Mutating a nanobody against a response regulator transcription factor

The target is a response regulator transcription factor from the Terrabacteria group, possibly just one domain of it: MTVESPVVTEPHIRLLIVDDHPAVRKGLTSLLNNEPDMEVIAAVGSGEEAVAAARTTTPDVVLMDVSMPGMGGIEATRQLASAHPGLRVVMLTSFGGHKRLHTALENGAVGYLVKDATPQEILRTLRYVARF

The starting binder is a 124-residue nanobody: QVQLQESGGGLVQAGGSLRLSCATSTHLSSTYSMAWFRQAPGKEREFVAVLYGSDGSTDYANSVKNRFTISRDNAKNTVYLQMNSLKPEDTAVYYCAALDEGESYVVFLPLANWGQGTQVTVSS

The predicted pose of the binder on its target:
């Protein structure tokens, strides 16, 4: 079939990465920017920086580390979800389980990923969250 | 697309009972975990109950333990919340959710687009 329409690609998912570990930020940025449908628009090291970055950018999805000094990921998620209706926050946690479920929902996240999730699980989850 | 529809709310006197229903799309299998949440005016959404798909176990917020029971009728693709001994503090909009779970992730359905829910009003 010959089609003259534009290249069939998925919409560009704009991502904000939040984690206080530079190696995690770099690793996630490399993974996500390697995908044709994704762009890391910022990678920041604190909840405070995440709240500030969201005011000046238009991310579709935030990856939010739970355990950070200062404000921390939980309070940052609450502020982002409250201030930006429709913004999807996925929390990054070292541990899964029922207690993390309650925390994520009470603070307005749409889910979580465990930090040792495979690249395939990370990409699949982010695509699902961004589109559905 | 995932579709969840809450119903069964209403006005009831303190001490009374209601049963809420959550009709799910046929694409939400019985293997999904199902949960109820509620939100009172001016308050944050809070967890109420969950029925885990993996083993059928349940868990409840302390404020509703021994008064509320979550259950599922797989033939009808419906999850229920039986609410007994209702108190004015139970007044809220109630929402259901499905949990898409893997070993390394959980995604809540509905995502950021919670529906209308069902209003429960408990008069003193």
């Amino acid at each position: 079939m010959t089609v003259e329409s534009p290249v069939v690609t998925e919409p560009h998912i704009r991502l904000l990465i939040v984690d206080d570990h530079p190696a995690v930020r770099k690793g996630l940025t490399s993974l996500l920017n390697n995908e044709p449908d994704m762009e890391v628009i910022a990678a920041v090291g604190s909840g405070e920086e995440a709240v500030a970055a969201a005011r000046t950018t238009t991310p579709d999805v935030v990856l939010m580390d739970v355990s950070m000094p200062g404000m921390g990921g939980i309070e940052a998620t609450r502020q982002l979800a409250s201030a930006h209706p429709g913004l999807r926050v996925v929390m990054l946690t070292s541990f899964g389980g029922h207690k993390r479920l309650h925390t994520a929902l009470e603070n307005g996240a749409v889910g979580y990923l465990v930090k040792d999730a495979t690249p395939q699980e990370i990409l699949r989850t982010l695509r699902y969250v961004a589109r559905f | 697309q995932v579709q969840l529809q809450e119903s069964g709310g209403g006005l009831v006197q303190a001490g009374g009972s209601l049963r809420l229903s959550c009709a799910t799309s046929t694409h939400l299998s019985s293997t999904y975990s199902m949960a109820w949440f509620r939100q009172a005016p001016g308050k944050e959404r809070e967890f109420v109950a969950v029925l885990y798909g993996s083993d059928g176990s349940t868990d409840y917020a302390n404020s509703v333990k021994n008064r509320f029971t979550i259950s599922r009728d797989n033939a009808k693709n419906t999850v229920y919340l039986q609410m007994n001994s209702l108190k004015p503090e139970d007044t809220a909009v109630y929402y259901c959710a499905a949990l898409d779970e893997g070993e390394s992730y959980v995604v809540f359905l509905p995502l950021a687009n919670w529906g209308q829910g069902t209003q429960v009003t408990v008069s003193s």

The target site includes helical stretches at His98–Glu106 and Glu121–Val129, a strand at Gly111–Val114, and neighbouring loop residues. Numbering is sequential along each chain, with no antibody scheme applied. Every structure and outcome here is computed, and none is measured. The starting design, initially the best design so far, cannot be placed reliably on the target.

Trial 1 is S104W, replacing a small polar CDR3 residue, with no known contacts, by a bulky aromatic one. The mutant is predicted to bind less avidly than the best design so far. Its placement remains uncertain, so contacts offer no explanation.

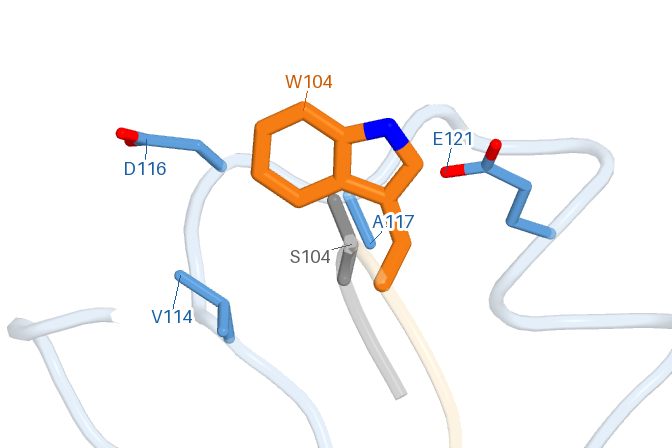
S104W, with the old side chain in gray, the new one in orange, and target Val114, Asp116, Ala117 and Glu121 in blue. Only one of the repeated predictions is pictured each time, with dashes for its possible hydrogen bonds; a bond that most other predictions lack is treated as absent in the text.

Trial 2, G53L, adds a side chain at a CDR2 glycine with no established partner. In predicted binding, it is a step backward. No dependable pose emerges, though the loop may miss glycine's backbone freedom.

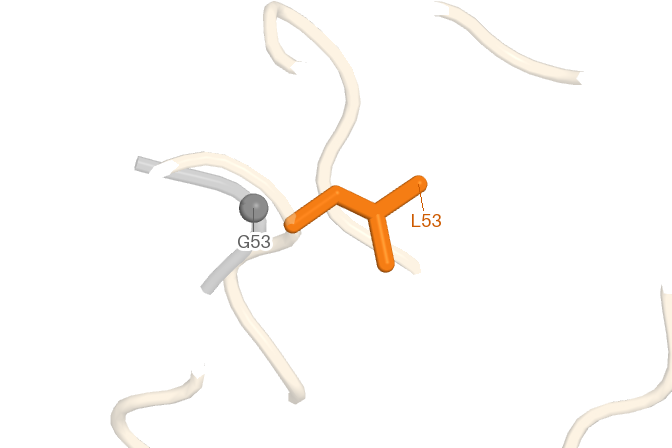
G53L, with the old binder laid onto the new pose and no target residue close enough to draw.

Trial 3, L111Y, swaps a CDR3 leucine, also without known contacts, for a larger ring bearing a hydroxyl. The predicted effect is unfavorable. The binder is still unplaced, and the cause is unclear.

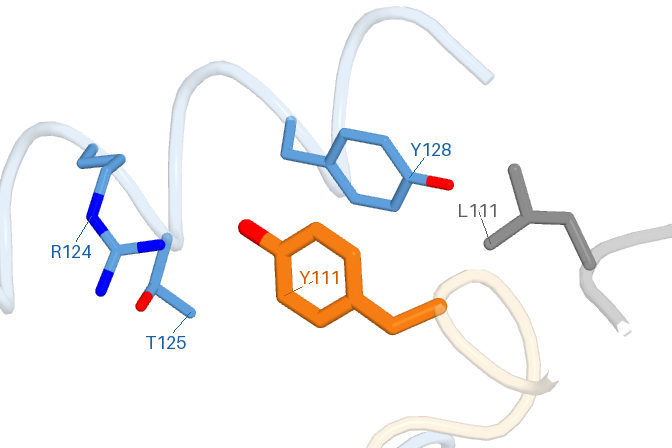
L111Y near target Arg124, Thr125 and Tyr128, with the old binder laid onto the new pose.

Trial 4, V106L/L111F, enlarges two hydrophobic CDR3 residues whose partners are unknown. The pair seems to hurt predicted binding. There is no trustworthy interface, and neither mutation can be singled out.

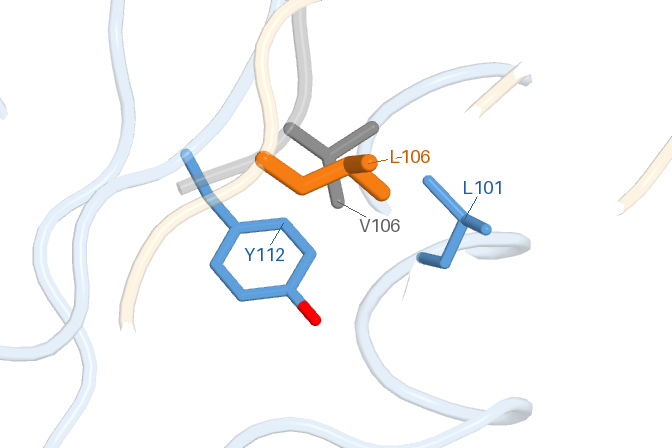
V106L near target Leu101 and Tyr112.

Trial 5, Y52E/V106Q, puts an acid in CDR2 and an amide in CDR3, replacing residues with no defined contacts. The model makes this a probably weaker binder than the best design so far. The added polarity yields no settled pose.

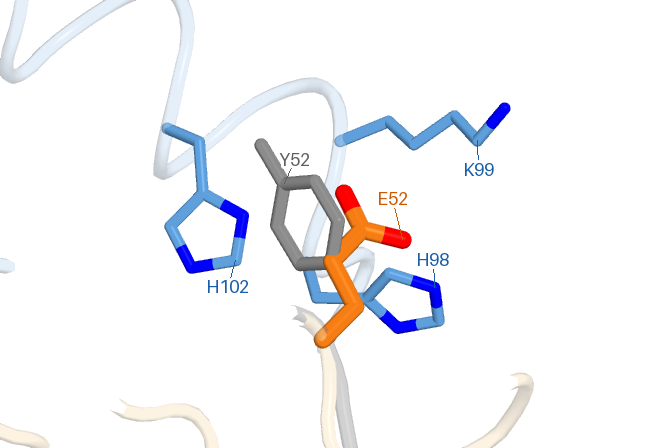
Y52E near target His98, Lys99 and His102, with the old binder laid onto the new pose.

Trial 6, Y105I, trades a CDR3 aromatic ring of unknown role for a branched hydrocarbon. Predicted affinity is about level with the best design so far, which is retained. The binder's position stays unresolved.

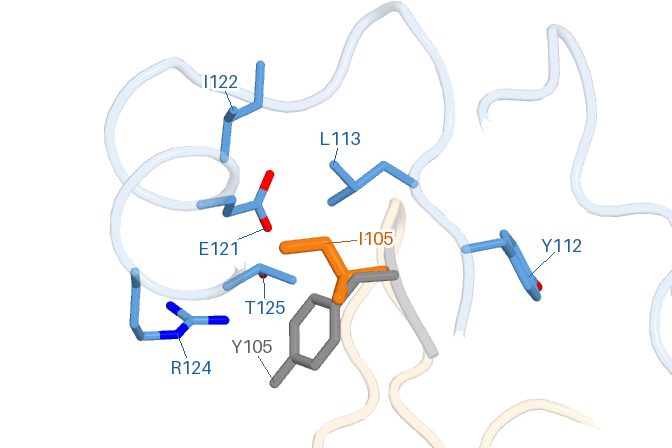
Y105I near target Tyr112, Leu113, Glu121, Ile122, Arg124 and Thr125.

Trial 7, Y105D, gives the same unplaced tyrosine's position a short acidic side chain. This mutant is expected to bind less avidly. Since isoleucine is tolerated, the position may prefer nonpolar bulk to negative charge, but no reliable pose supports that inference.

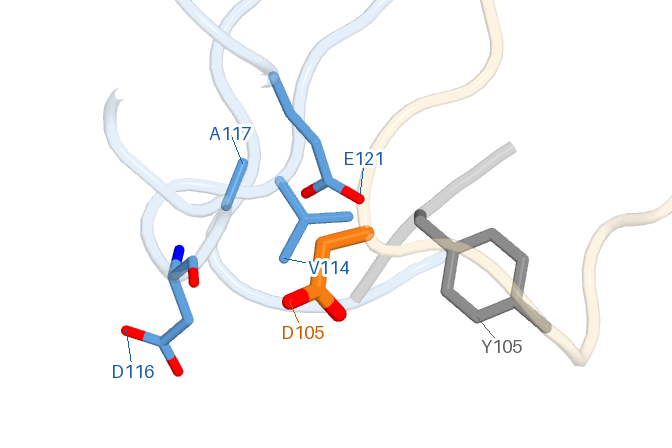
Y105D near target Val114, Asp116, Ala117 and Glu121, with the old binder laid onto the new pose.

Trial 8, S104I/L111S, makes one CDR3 position hydrophobic and another polar, neither having known partners. Predicted binding takes a step backward, with no dependable contacts to say why. The starting sequence remains the best design so far.

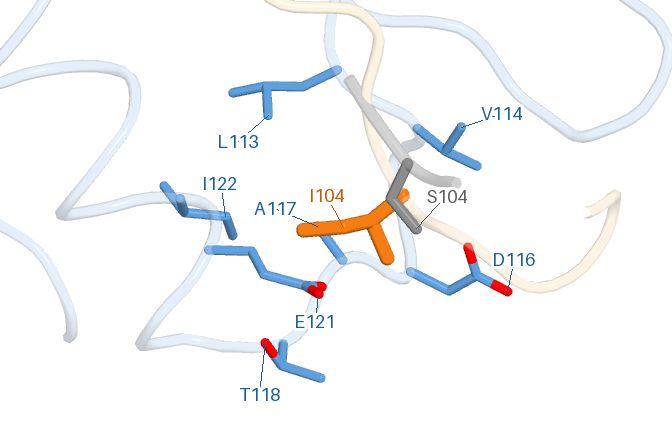
S104I near target Leu113, Val114, Asp116, Ala117, Thr118, Glu121 and Ile122.

Trial 9, V107I, adds a single carbon to a CDR3 valine with no established contacts. The predicted effect is favorable, and the mutation is carried forward. The nanobody now has a credible pose, with its Ile107 resting against target Thr125, Tyr128 and Val129. Isoleucine keeps valine's strand-friendly branching while reaching farther, so it plausibly fills this largely nonpolar helical surface better.

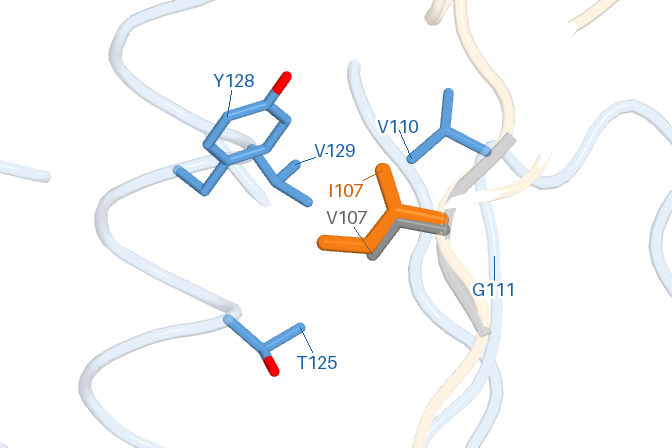
V107I near target Val110, Gly111, Thr125, Tyr128 and Val129.

Trial 10 is L99F/P110G, both in CDR3. Binder Leu99 leans on target Leu101, while binder Pro110 makes no consistent contact. The pair seems to hurt predicted binding and is dropped. The pose becomes uncertain again. Phenylalanine may crowd its surroundings, or glycine may loosen a loop that proline holds in shape, but the trial cannot separate these ideas.

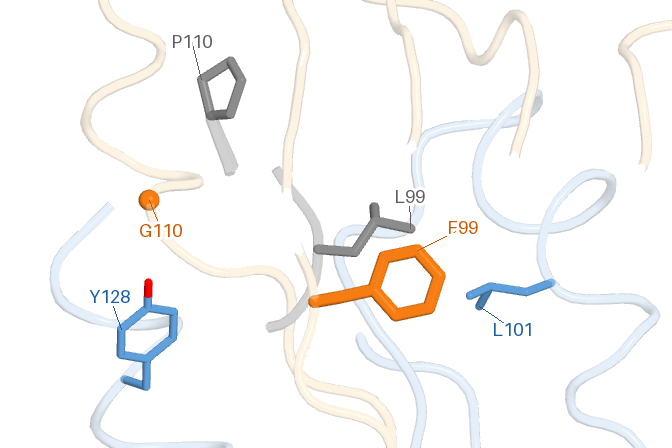
L99F and P110G near target Leu101 and Tyr128.

Trial 11 is Y52W/L99M. Tyr52 in CDR2 lies against target His98, and binder Leu99 against target Leu101. In the model, this is probably a stronger binder, and it becomes the best design so far. Neither new side chain touches the target consistently, but the pose shifts. The backbone of binder Asn62 now hydrogen-bonds to target Glu106, binder Asp100 forms a salt bridge with target Arg124, and binder Tyr105 meets target Glu121. Binder Glu44 loses its packing and salt bridge with target Arg78, and binder Ser104 its hydrogen bond to target Glu121. The benefit may come from this reseating, and neither mutation can claim it alone.

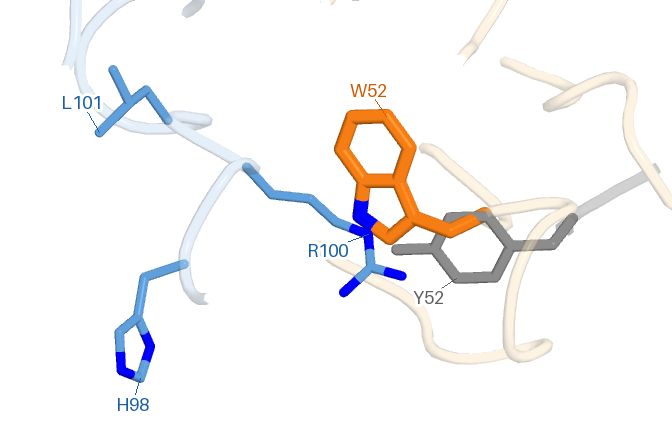
Y52W near target His98, Arg100 and Leu101.

Trial 12 is F108S/L111F, both in CDR3. Binder Phe108 nestles against target Leu105, Val110, Gly111 and Tyr112 and makes a backbone-to-backbone hydrogen bond with that Val110. The backbone of binder Leu111 hydrogen-bonds to target Tyr128. Predicted affinity falls sharply, and the pair is discarded. No reliable pose survives. Serine probably leaves the ring's hydrophobic seat empty, though L111F may also contribute.

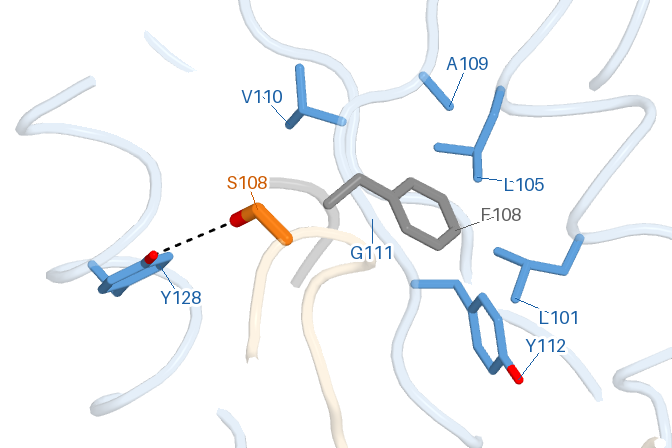
F108S near target Leu101, Leu105, Ala109, Val110, Gly111, Tyr112 and Tyr128.

Trial 13 is D59T/S104R. Asp59 in CDR2 touches target His102. Binder Ser104 pairs its backbone with that of target Val114 and lies against that residue and target Ala117. The mutant is predicted to bind more avidly, and both mutations are kept. Binder Thr59 still touches target His102, while binder Arg104 retains the serine's contacts and adds packing and a salt bridge with target Asp116. A long, positive side chain suits that acidic loop, which could explain why tryptophan and isoleucine bring no gain here. However, those appear in an earlier background, and arginine is not tested apart from D59T.

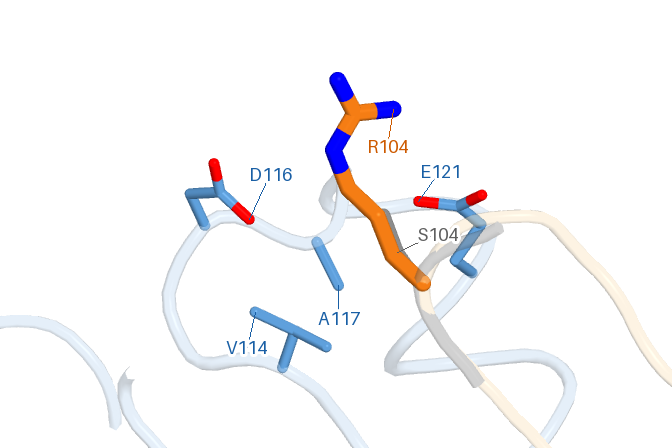
S104R near target Val114, Asp116, Ala117 and Glu121.

Trial 14 is L109M/P110T, both in CDR3. Binder Leu109 sits against target Val110, Val129 and Phe132. Binder Pro110 now also touches Phe132, and its backbone hydrogen-bonds to target Tyr128. Predicted binding takes a large step backward, so the pair is dropped. The binder can no longer be placed with confidence. Flexible methionine may fit the hydrophobic patch less snugly, and losing proline may relax the loop. Both trials that replace this proline fare worse, but each includes another mutation.

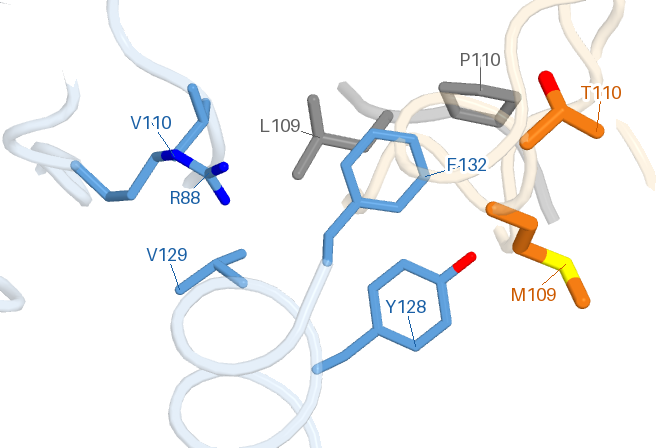
L109M and P110T near target Arg88, Val110, Tyr128, Val129 and Phe132, with the variant laid onto the earlier design's pose.

Trial 15, F108G, removes the CDR3 side chain that fits among target Ala104, Leu105, Ala109, Val110, Gly111 and Tyr112. The predicted effect is strongly unfavorable. The defined pose disappears, and this time a single mutation is responsible. Together with the serine result, this suggests that the ring is a hydrophobic anchor, although glycine may also weaken the backbone pairing with target Val110.

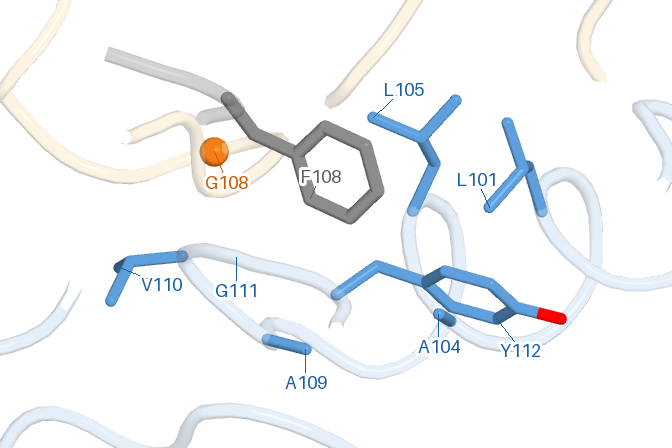
F108G near target Leu101, Ala104, Leu105, Ala109, Val110, Gly111 and Tyr112, with the variant laid onto the earlier design's pose.

The overall best design comes from trial 13 and carries Y52W/D59T/L99M/S104R/V107I. It has a confidently modelled interface and is predicted to bind far better than the start: QVQLQESGGGLVQAGGSLRLSCATSTHLSSTYSMAWFRQAPGKEREFVAVLWGSDGSTTYANSVKNRFTISRDNAKNTVYLQMNSLKPEDTAVYYCAAMDEGERYVIFLPLANWGQGTQVTVSS

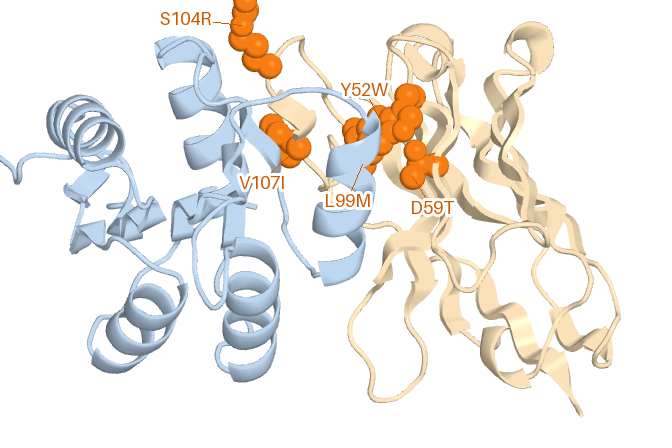
The whole final complex, with the target pale blue, the binder pale orange, and side chains that differ from the start as orange spheres.

The predictions favor a CDR3 that runs along the target's strand, with the backbones of binder Arg104, Val106 and Phe108 hydrogen-bonding to those of target Val114, Tyr112 and Val110, respectively. The best-supported side chains are a large hydrophobic ring at binder position 108 and isoleucine at 107, against target Thr125 and Tyr128. Binder Leu109, Pro110 and framework Trp114 extend the nonpolar contact to target Phe132. Complementary charges appear useful alongside this core, with binder Arg104 facing target Asp116 and binder Asp100 facing target Arg124.

On the other helix, the final model has binder Trp52 settled against target His98, Leu101 and Leu105, with framework Phe47 also on Leu105. Binder Ser54, Asp55, Ser57 and Glu101 offer hydrogen bonds to target His98, although none is tested by mutation.

Above all, the predictions argue against shrinking binder Phe108. More tentatively, they discourage replacing binder Leu109 or Pro110. Leucine at binder position 53, an acid at 105 and an aromatic at 111 also look unhelpful, though that evidence comes from designs with no reliable pose.